# Editing a minibinder against a bacterial ArsR family regulator

The target, a DNA-binding transcriptional regulator of the ArsR family: MVTQQQSGAVFAAIADPTRRAILDLLRRQELRAGDLARHFPVSRPAIARHIGVLRRAGLLHERRQAQARLYSLDAAALASVDRWLAPYRLFWSARLSDLKRAIEADIDLSS

The starting design, an 88-residue minibinder: NNGGGGDANLSPEEKAAKRARYRKIATAEADKLQAQALAALKKTYDAKIAKSSSKKSKKELRQEMKDVAVVIKWEVSPDLQDVLAVIN

Co-folded model of the target and the binder:
């Protein structure tokens, strides 16, 4: 279960578009910081800072292999955040879905 | 009218105006629902802050609330865009 301190750090971490893209890449494979840096138009120190933020938020595992540090996702931490956020999503998710359905019924989409 | 023929007799200009009205309605509804979610968030954190025994804990809780608020705003946007995509 995500603690109160951990949830705040995770929310700050996932709000940033670059950090979300880093997480998406790590969903597919383990990568080194240098490998991550090649995918983004940002400096190597900027990638290192993003990794630090994600690691402090508990969203990454770090594994040593020979001389390299490999980073991967902590999927359980992300799932805990989703459960924590779920009560707030109830305010808009179903209501906007219902509105979408009502509009679809009133607009002629076939022509 | 729910039958899918609600605007069958409308001119192209009337259909465009109807769609423009729906975009305004959807945007306003999303803003309202976001504000309700943020108000619920504030109520939860005000209670946590009131129970906290230190200035440091209170500061950390206020920062956490701000971070969660950013994520809530960020998550409402794609749900609104799903509605707008139907209209466009």
């Amino acid at each position: 279960m995500v603690t109160q301190q951990q949830s705040g750090a995770v929310f700050a971490a996932i709000a940033d578009p670059t950090r979300r893209a880093i997480l998406d890449l790590l969903r597919r494979q383990e990568l080194r910081a240098g490998d991550l840096a090649r995918h983004f138009p940002v400096s190597r120190p900027a990638i290192a800072r993003h990794i630090g933020v994600l690691r402090r938020a508990g969203l990454l595992h770090e594994r040593r292999q020979a001389q390299a540090r490999l980073y991967s996702l902590d999927a359980a931490a992300l799932a805990s955040v989703d459960r924590w956020l779920a009560p707030y999503r109830l305010f808009w998710s179903a209501r906007l879905s219902d509105l979408k359905r009502a509009i679809e019924a009133d607009i002629d989409l076939s022509s | 009218n729910n039958g899918g023929g609600g605007d069958a007799n409308l001119s192209p200009e009337e259909k465009a105006a109807k769609r423009a009205r729906y975009r305004k309605i959807a945007t306003a509804e999303a803003d309202k629902l976001q504000a309700q979610a943020l108000a619920a968030l504030k109520k939860t954190y005000d209670a946590k802050i009131a129970k906290s025994s230190s200035k440091k804990s209170k500061k950390e809780l206020r920062q956490e609330m701000k971070d969660v608020a950013v994520v809530i705003k960020w998550e409402v946007s794609p749900d609104l865009q799903d509605v707008l995509a139907v209209i466009n």

The site has two parts. Near the target's N-terminus lie S7, F11, A12, I14 and R20. Toward its C-terminus, a helical stretch presents W84, Y88, F91, W92, L96, L99 and I103, then D106 and a loop carrying I107 and D108. The binder's first helix follows this C-terminal stretch, while its second touches both parts.

All structures and binding outcomes here are computed predictions, and none has been measured. Each variant is made from, and compared with, the best design so far, called the template. Edits always refer to binder residues.

## N2S, A26D, A37T and L80D

What happens when N2S, A26D, A37T and L80D are made together? Computed binding goes down sharply. The variant has no reliable pose, so its contacts cannot be read. In the template, the binder's A37 sits against the target's F91 and W92, while A26 and L80 graze the target's L99 and L96, respectively. Adding charges and a branched side chain beside this nonpolar surface may be costly, but no one edit can be blamed.

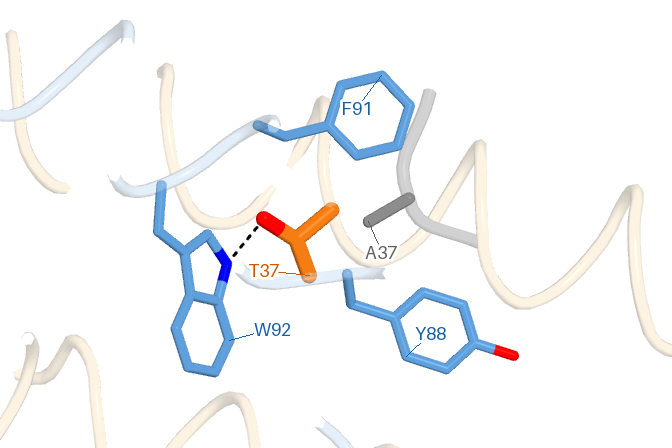
The A37T edit near the target's Y88, F91 and W92, with the old side chain gray, the new one orange and target residues blue. Dashes in these pictures mark polar contacts in a single prediction; only those that persist from model to model count as bonds in the text.

## N2Y and Y22D

How does the binder fare with N2Y and Y22D? The pair is predicted to impair binding. Position 2 makes no lasting contact before or after. Y22, in the first helix, lies against the target's I103, D106 and I107 and hydrogen-bonds to D106, whereas aspartate keeps none of this. The binder's D7 also loses contacts with the target's end loop. Y22D is the likelier cause, since a short acid can neither cover the isoleucines nor pair well with another acid.

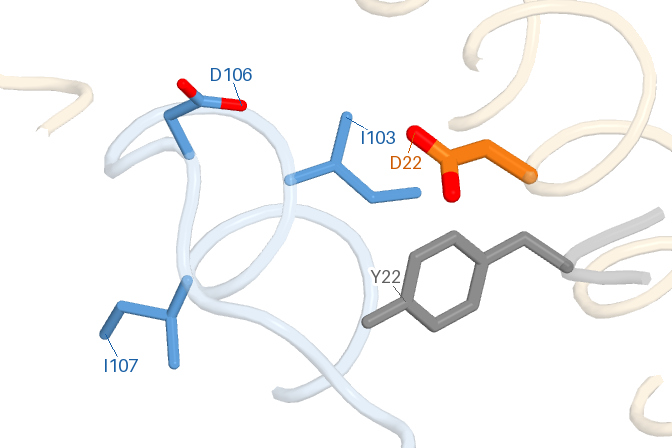
Y22D, shown with the target's I103, D106 and I107.

## D7Q

What does D7Q do in the binder's N-terminal loop? Computed binding goes up, and this variant becomes the template. D7 touches the target's I107 and D108 and hydrogen-bonds to the D108 backbone, but it also brings two negative charges together. Neutral glutamine only brushes D108. That target residue now forms a salt bridge with the binder's K18 and touches its L10, although some binder contacts with the target's D106 and I107 disappear. Relief of repulsion and the new bridge may explain the gain in this setting.

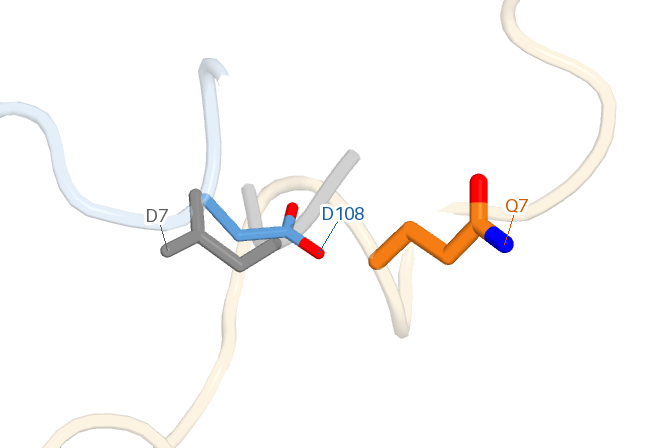
D7Q beside the target's D108, with the old binder superimposed on the new pose.

## R19V, I25E, V71W and E75D

What follows from combining R19V, I25E, V71W and E75D? The set is predicted to impair binding severely. In the first helix, R19V gives up a hydrogen bond to the backbone of the target's L109, and I25E loses a faint touch on its L99. In the second, tryptophan at 71 reaches the target's V81 and L85 but leaves F11, while the shorter acid at 75 keeps its salt bridge to the target's R89 and loses L85. The new tryptophan contacts evidently do not offset the combined changes.

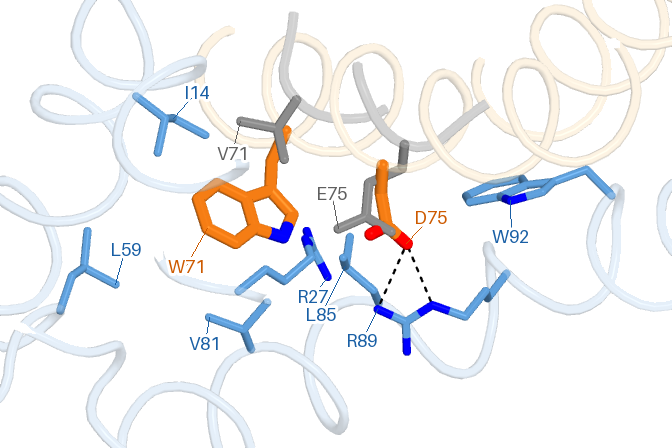
V71W and E75D among target residues including I14, V81, L85, R89 and W92.

## N1S and T44D

Which way does the prediction move with N1S and T44D? They are predicted to improve binding, and both enter the template. Position 1 has no stable contact either way. T44, in the first helix, scarcely reaches the target's Y88, while aspartate rests against it and forms a hydrogen bond. The binder's A40 also gains contact with Y88, and its W74 with the target's I14. A carboxylate suits a tyrosine hydroxyl, so T44D is the more plausible contributor, though it is not tested alone.

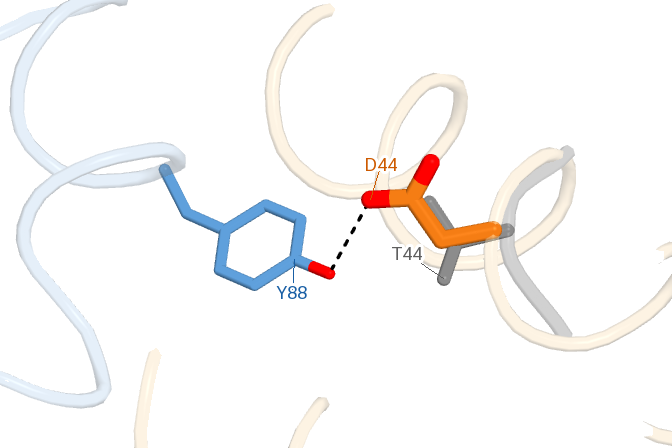
T44D next to the target's Y88.

## Q7D, M65F, W74H and S77K

What is the effect of Q7D, M65F, W74H and S77K? Computed binding goes up, and all four are carried forward. Aspartate returns to position 7, restoring its contact with the target's I107 and its hydrogen bond to the D108 backbone, along with the nearby like charge. The binder's K18 regains a backbone hydrogen bond to the target's D106 but loses its bridge to D108. Histidine at 74 keeps the target's R20 and releases I14, while positions 65 and 77 make no lasting contact.

The contacts do not reveal which edit helps. Since D7Q is favorable on its own earlier, the reversal may depend on its context or simply be outweighed by the other edits.

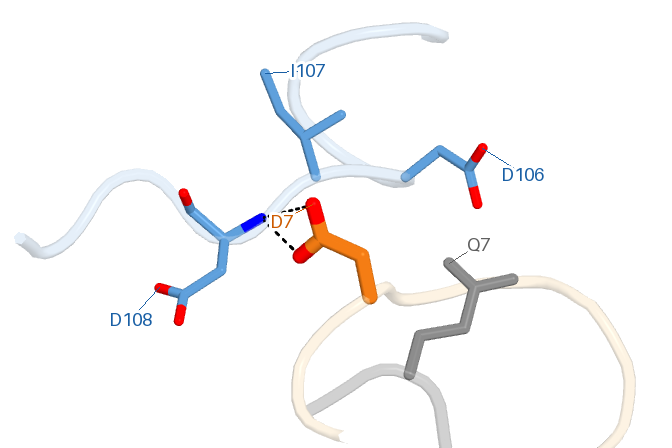
Q7D with the target's D106, I107 and D108.

## K48Q and D67I

How do K48Q and D67I affect the design? Together they are predicted to impair binding greatly. K48 only skims the target's Q4 and W84, and glutamine loses even that. Isoleucine at 67 touches the same target residues as aspartate: F11, A12 and A15. Nearby, the binder's E64 and V70 lose close contact with the target's S7 and A15, respectively. A branched side chain might shift the second helix, but these modest changes do not explain so large a drop.

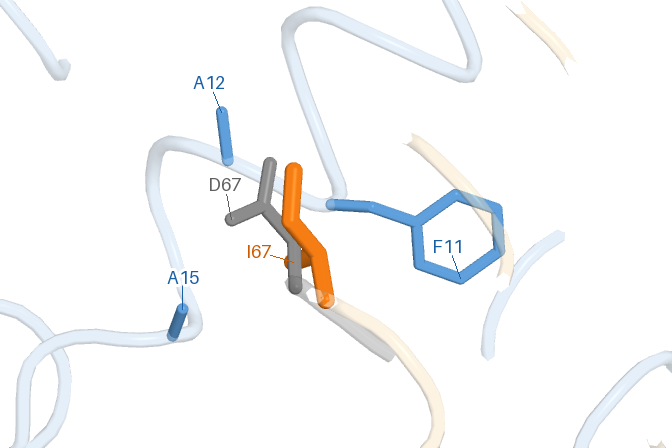
D67I alongside the target's F11, A12 and A15.

## D79S

What comes of D79S in the second helix? Computed binding falls steeply. D79 lies against the target's W92 and hydrogen-bonds to it, whereas serine loses both interactions and touches the target's L96 instead. A tryptophan ring carries an NH donor that suits a carboxylate, and serine is probably too short to stand in. Because this edit comes alone, it is good evidence that position 79 matters.

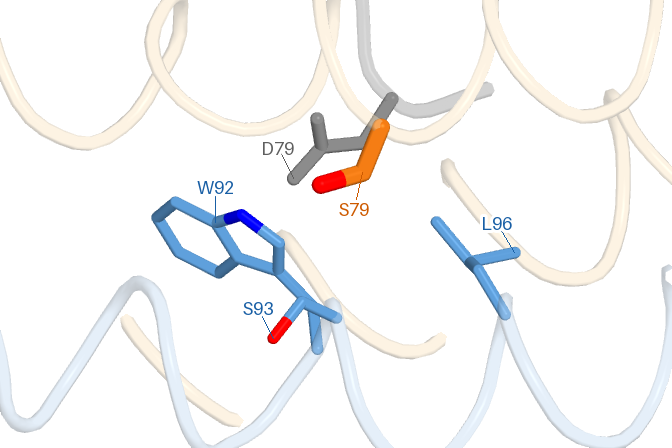
D79S near the target's W92, S93 and L96.

## D44H

Where does D44H leave the prediction? Computed binding is about the same, and the template keeps D44. Histidine gives up the hydrogen bond to the target's Y88 and only grazes Y88 and W84, while the binder's L41 gains contact with W84. The hydrogen bond therefore seems dispensable, perhaps because extra packing compensates. This cautions against crediting the earlier T44D variant's gain to that bond alone.

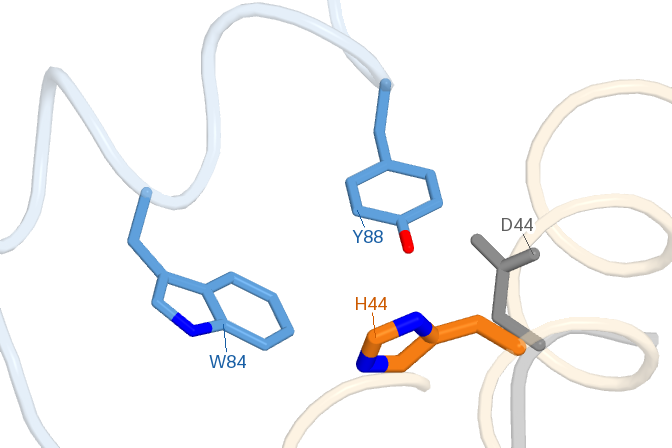
D44H with the target's W84 and Y88.

## E29M

What does E29M bring to the first helix? Predicted binding hardly moves, so E29 stays. Glutamate forms a salt bridge with the target's R95 and touches its L99. Methionine loses the bridge, keeps L99 and adds L96, and a backbone hydrogen bond appears between the binder's G6 and the target's D106. With both charged and nonpolar neighbors, position 29 seems able to trade one kind of interaction for the other.

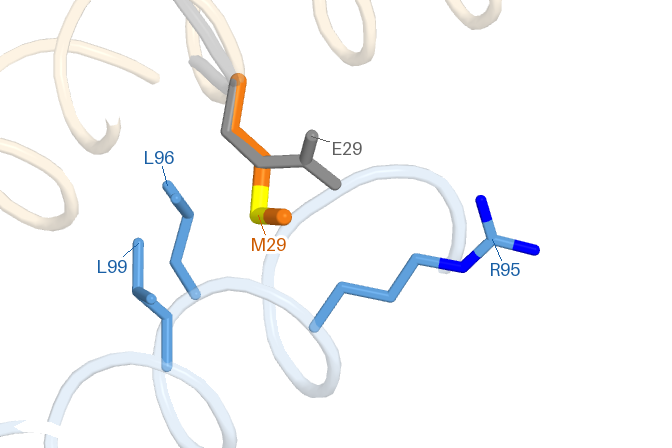
E29M amid the target's R95, L96 and L99.

## K18Y, Y22F, L33I and I72D

How does a variant with K18Y, Y22F, L33I and I72D compare? It is predicted to impair binding drastically, and no dependable pose emerges. In the template, K18 and Y22 make polar bonds to the target's D106, L33 nestles among its F91, W92, R95 and L96, and I72 meets its Y88 and W92. The edits remove a positive charge and a hydroxyl, reshape a central side chain and put an acid against aromatic rings. Any of these could contribute.

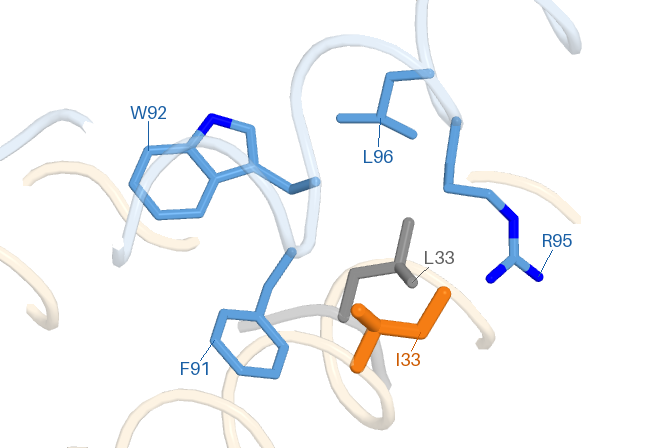
L33I near the target's F91, W92, R95 and L96, with the variant superimposed on the earlier design's pose.

## D44T, F65A, D67Y and D79E

What results from D44T, F65A, D67Y and D79E? Computed binding goes far down. Threonine at 44 loses the hydrogen bond to the target's Y88, and position 65 still has no steady partner. Tyrosine at 67 retains the target's F11, A12 and A15. Glutamate at 79 keeps the bond to the target's W92 and adds one to S93. Bulk at 67 or extra length at 79 might strain the fit, but the contacts leave the cause open. Keeping the W92 bond is not sufficient here.

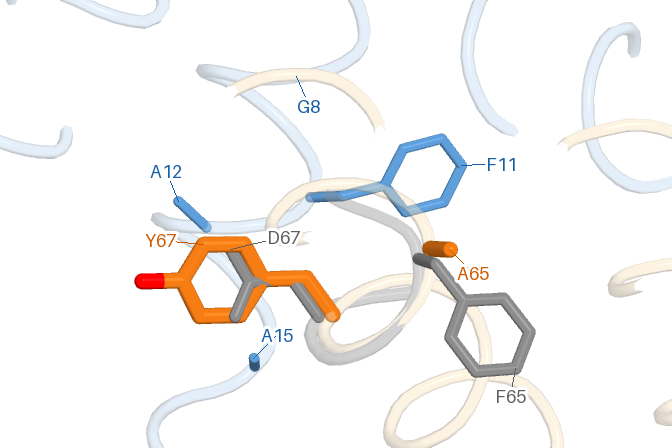
D67Y and F65A by the target's G8, F11, A12 and A15.

## V71E

How does the interface respond to V71E? This single edit is predicted to impair binding heavily. V71 fits against the target's F11 and I14, while glutamate retains only I14. Farther away, the binder's D7 loses its hydrogen bond to the target's D108 backbone. A charge on this nonpolar patch probably pays a penalty for shedding water. The earlier V71W variant also loses F11, consistent with a preference for a compact hydrophobic residue.

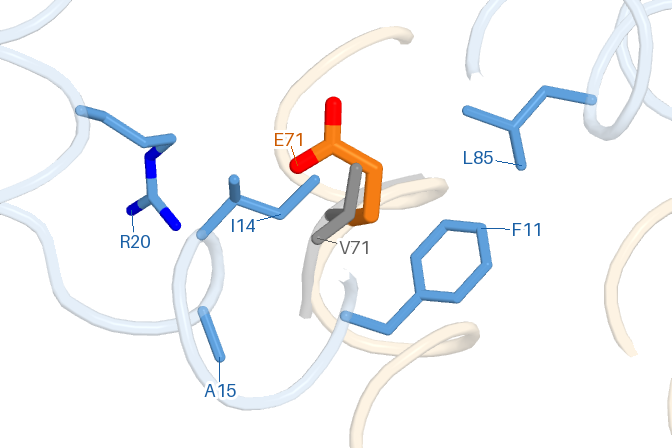
V71E surrounded by the target's F11, I14, A15, R20 and L85.

## E29M, A37I, A40V and V83Y

What do E29M, A37I, A40V and V83Y do together? Computed binding drops a long way, with no trustworthy pose. E29M is roughly neutral alone, which points toward the other edits. In the template, A37 and A40 face the target's aromatic cluster of Y88, F91 and W92, and V83 meets its L96, L99 and K100. All three become larger, so crowding is a reasonable inference.

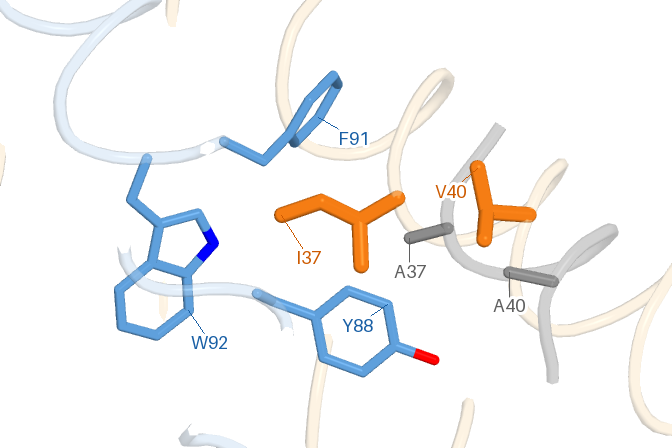
A37I and A40V facing the target's Y88, F91 and W92.

## G5N, A40M, D67S and V86K

What is the result of G5N, A40M, D67S and V86K? They are predicted to impair binding by a wide margin. G5N loses light contact with the target's A105 and D106, while methionine at 40 retains its Y88 and F91. Serine at 67 keeps only the target's F11, and lysine at 86 keeps E104 but leaves K100, possibly through repulsion. The binder's H74 and D82 gain polar bonds to the target's R20 and K100, respectively, without making up the loss.

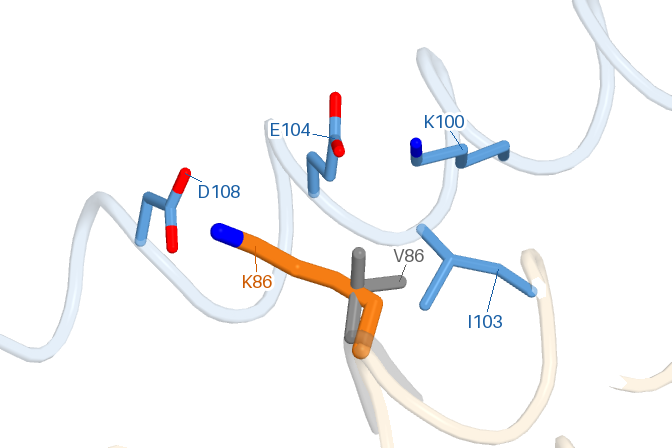
V86K with the target's K100, I103, E104 and D108.

## R19I

What happens with R19I in the first helix? Computed binding goes down. R19 lies along the target's I107 and hydrogen-bonds to the D108 backbone, whereas isoleucine makes no lasting contact. The binder's D7 loses its hold on the same residues. Arginine's reach and hydrogen-bond donors probably help secure this loop, which fits the loss of contact with R19V too.

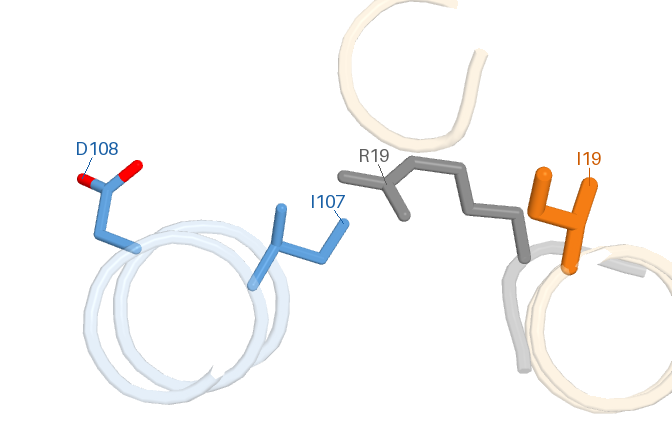
R19I beside the target's I107 and D108.

## The resulting design

The best design comes from the Q7D, M65F, W74H and S77K variant: SNGGGGDANLSPEEKAAKRARYRKIATAEADKLQAQALAALKKDYDAKIAKSSSKKSKKELRQEFKDVAVVIKHEVKPDLQDVLAVIN

It differs from the start by N1S, T44D, M65F, W74H and S77K, with position 7 back at aspartate. Its computed binding is far better than the starting design's, and its interface is predicted with confidence.

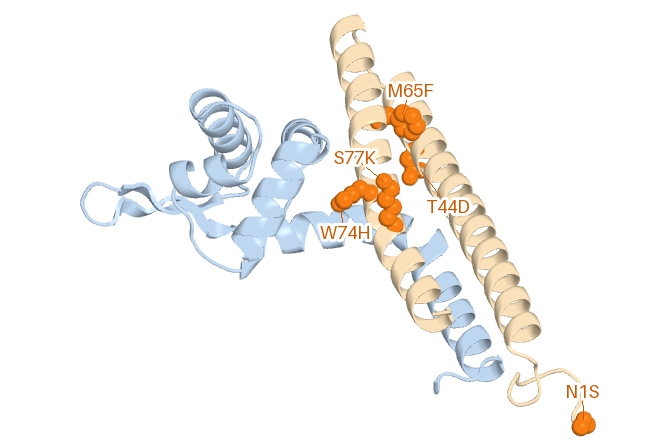
The final complex, with the target pale blue, the binder pale orange and side chains that differ from the start as orange spheres.

## What this target wants from a binder

The predictions favor a close nonpolar fit supported by well-placed polar groups. Single edits give the clearest evidence, supporting a compact hydrophobe at binder position 71 against the target's F11 and I14, aspartate at 79 beside its W92, and arginine at 19 for its end loop.

Grouped edits suggest, less firmly, keeping the binder's Y22 and K18 near the target's D106, hydrophobic L33 and I72 against the aromatic cluster, and small residues at 37 and 40. D67 also seems worth retaining, since every variant replacing it has much lower computed binding. There is more freedom at 29 (glutamate or methionine) and 44 (aspartate or histidine), and both aspartate and glutamine appear at 7 in improved variants.

The predictions argue against putting acids on the nonpolar patches, enlarging side chains where the helices already fit closely, and shortening those that reach the target's W92 or end loop.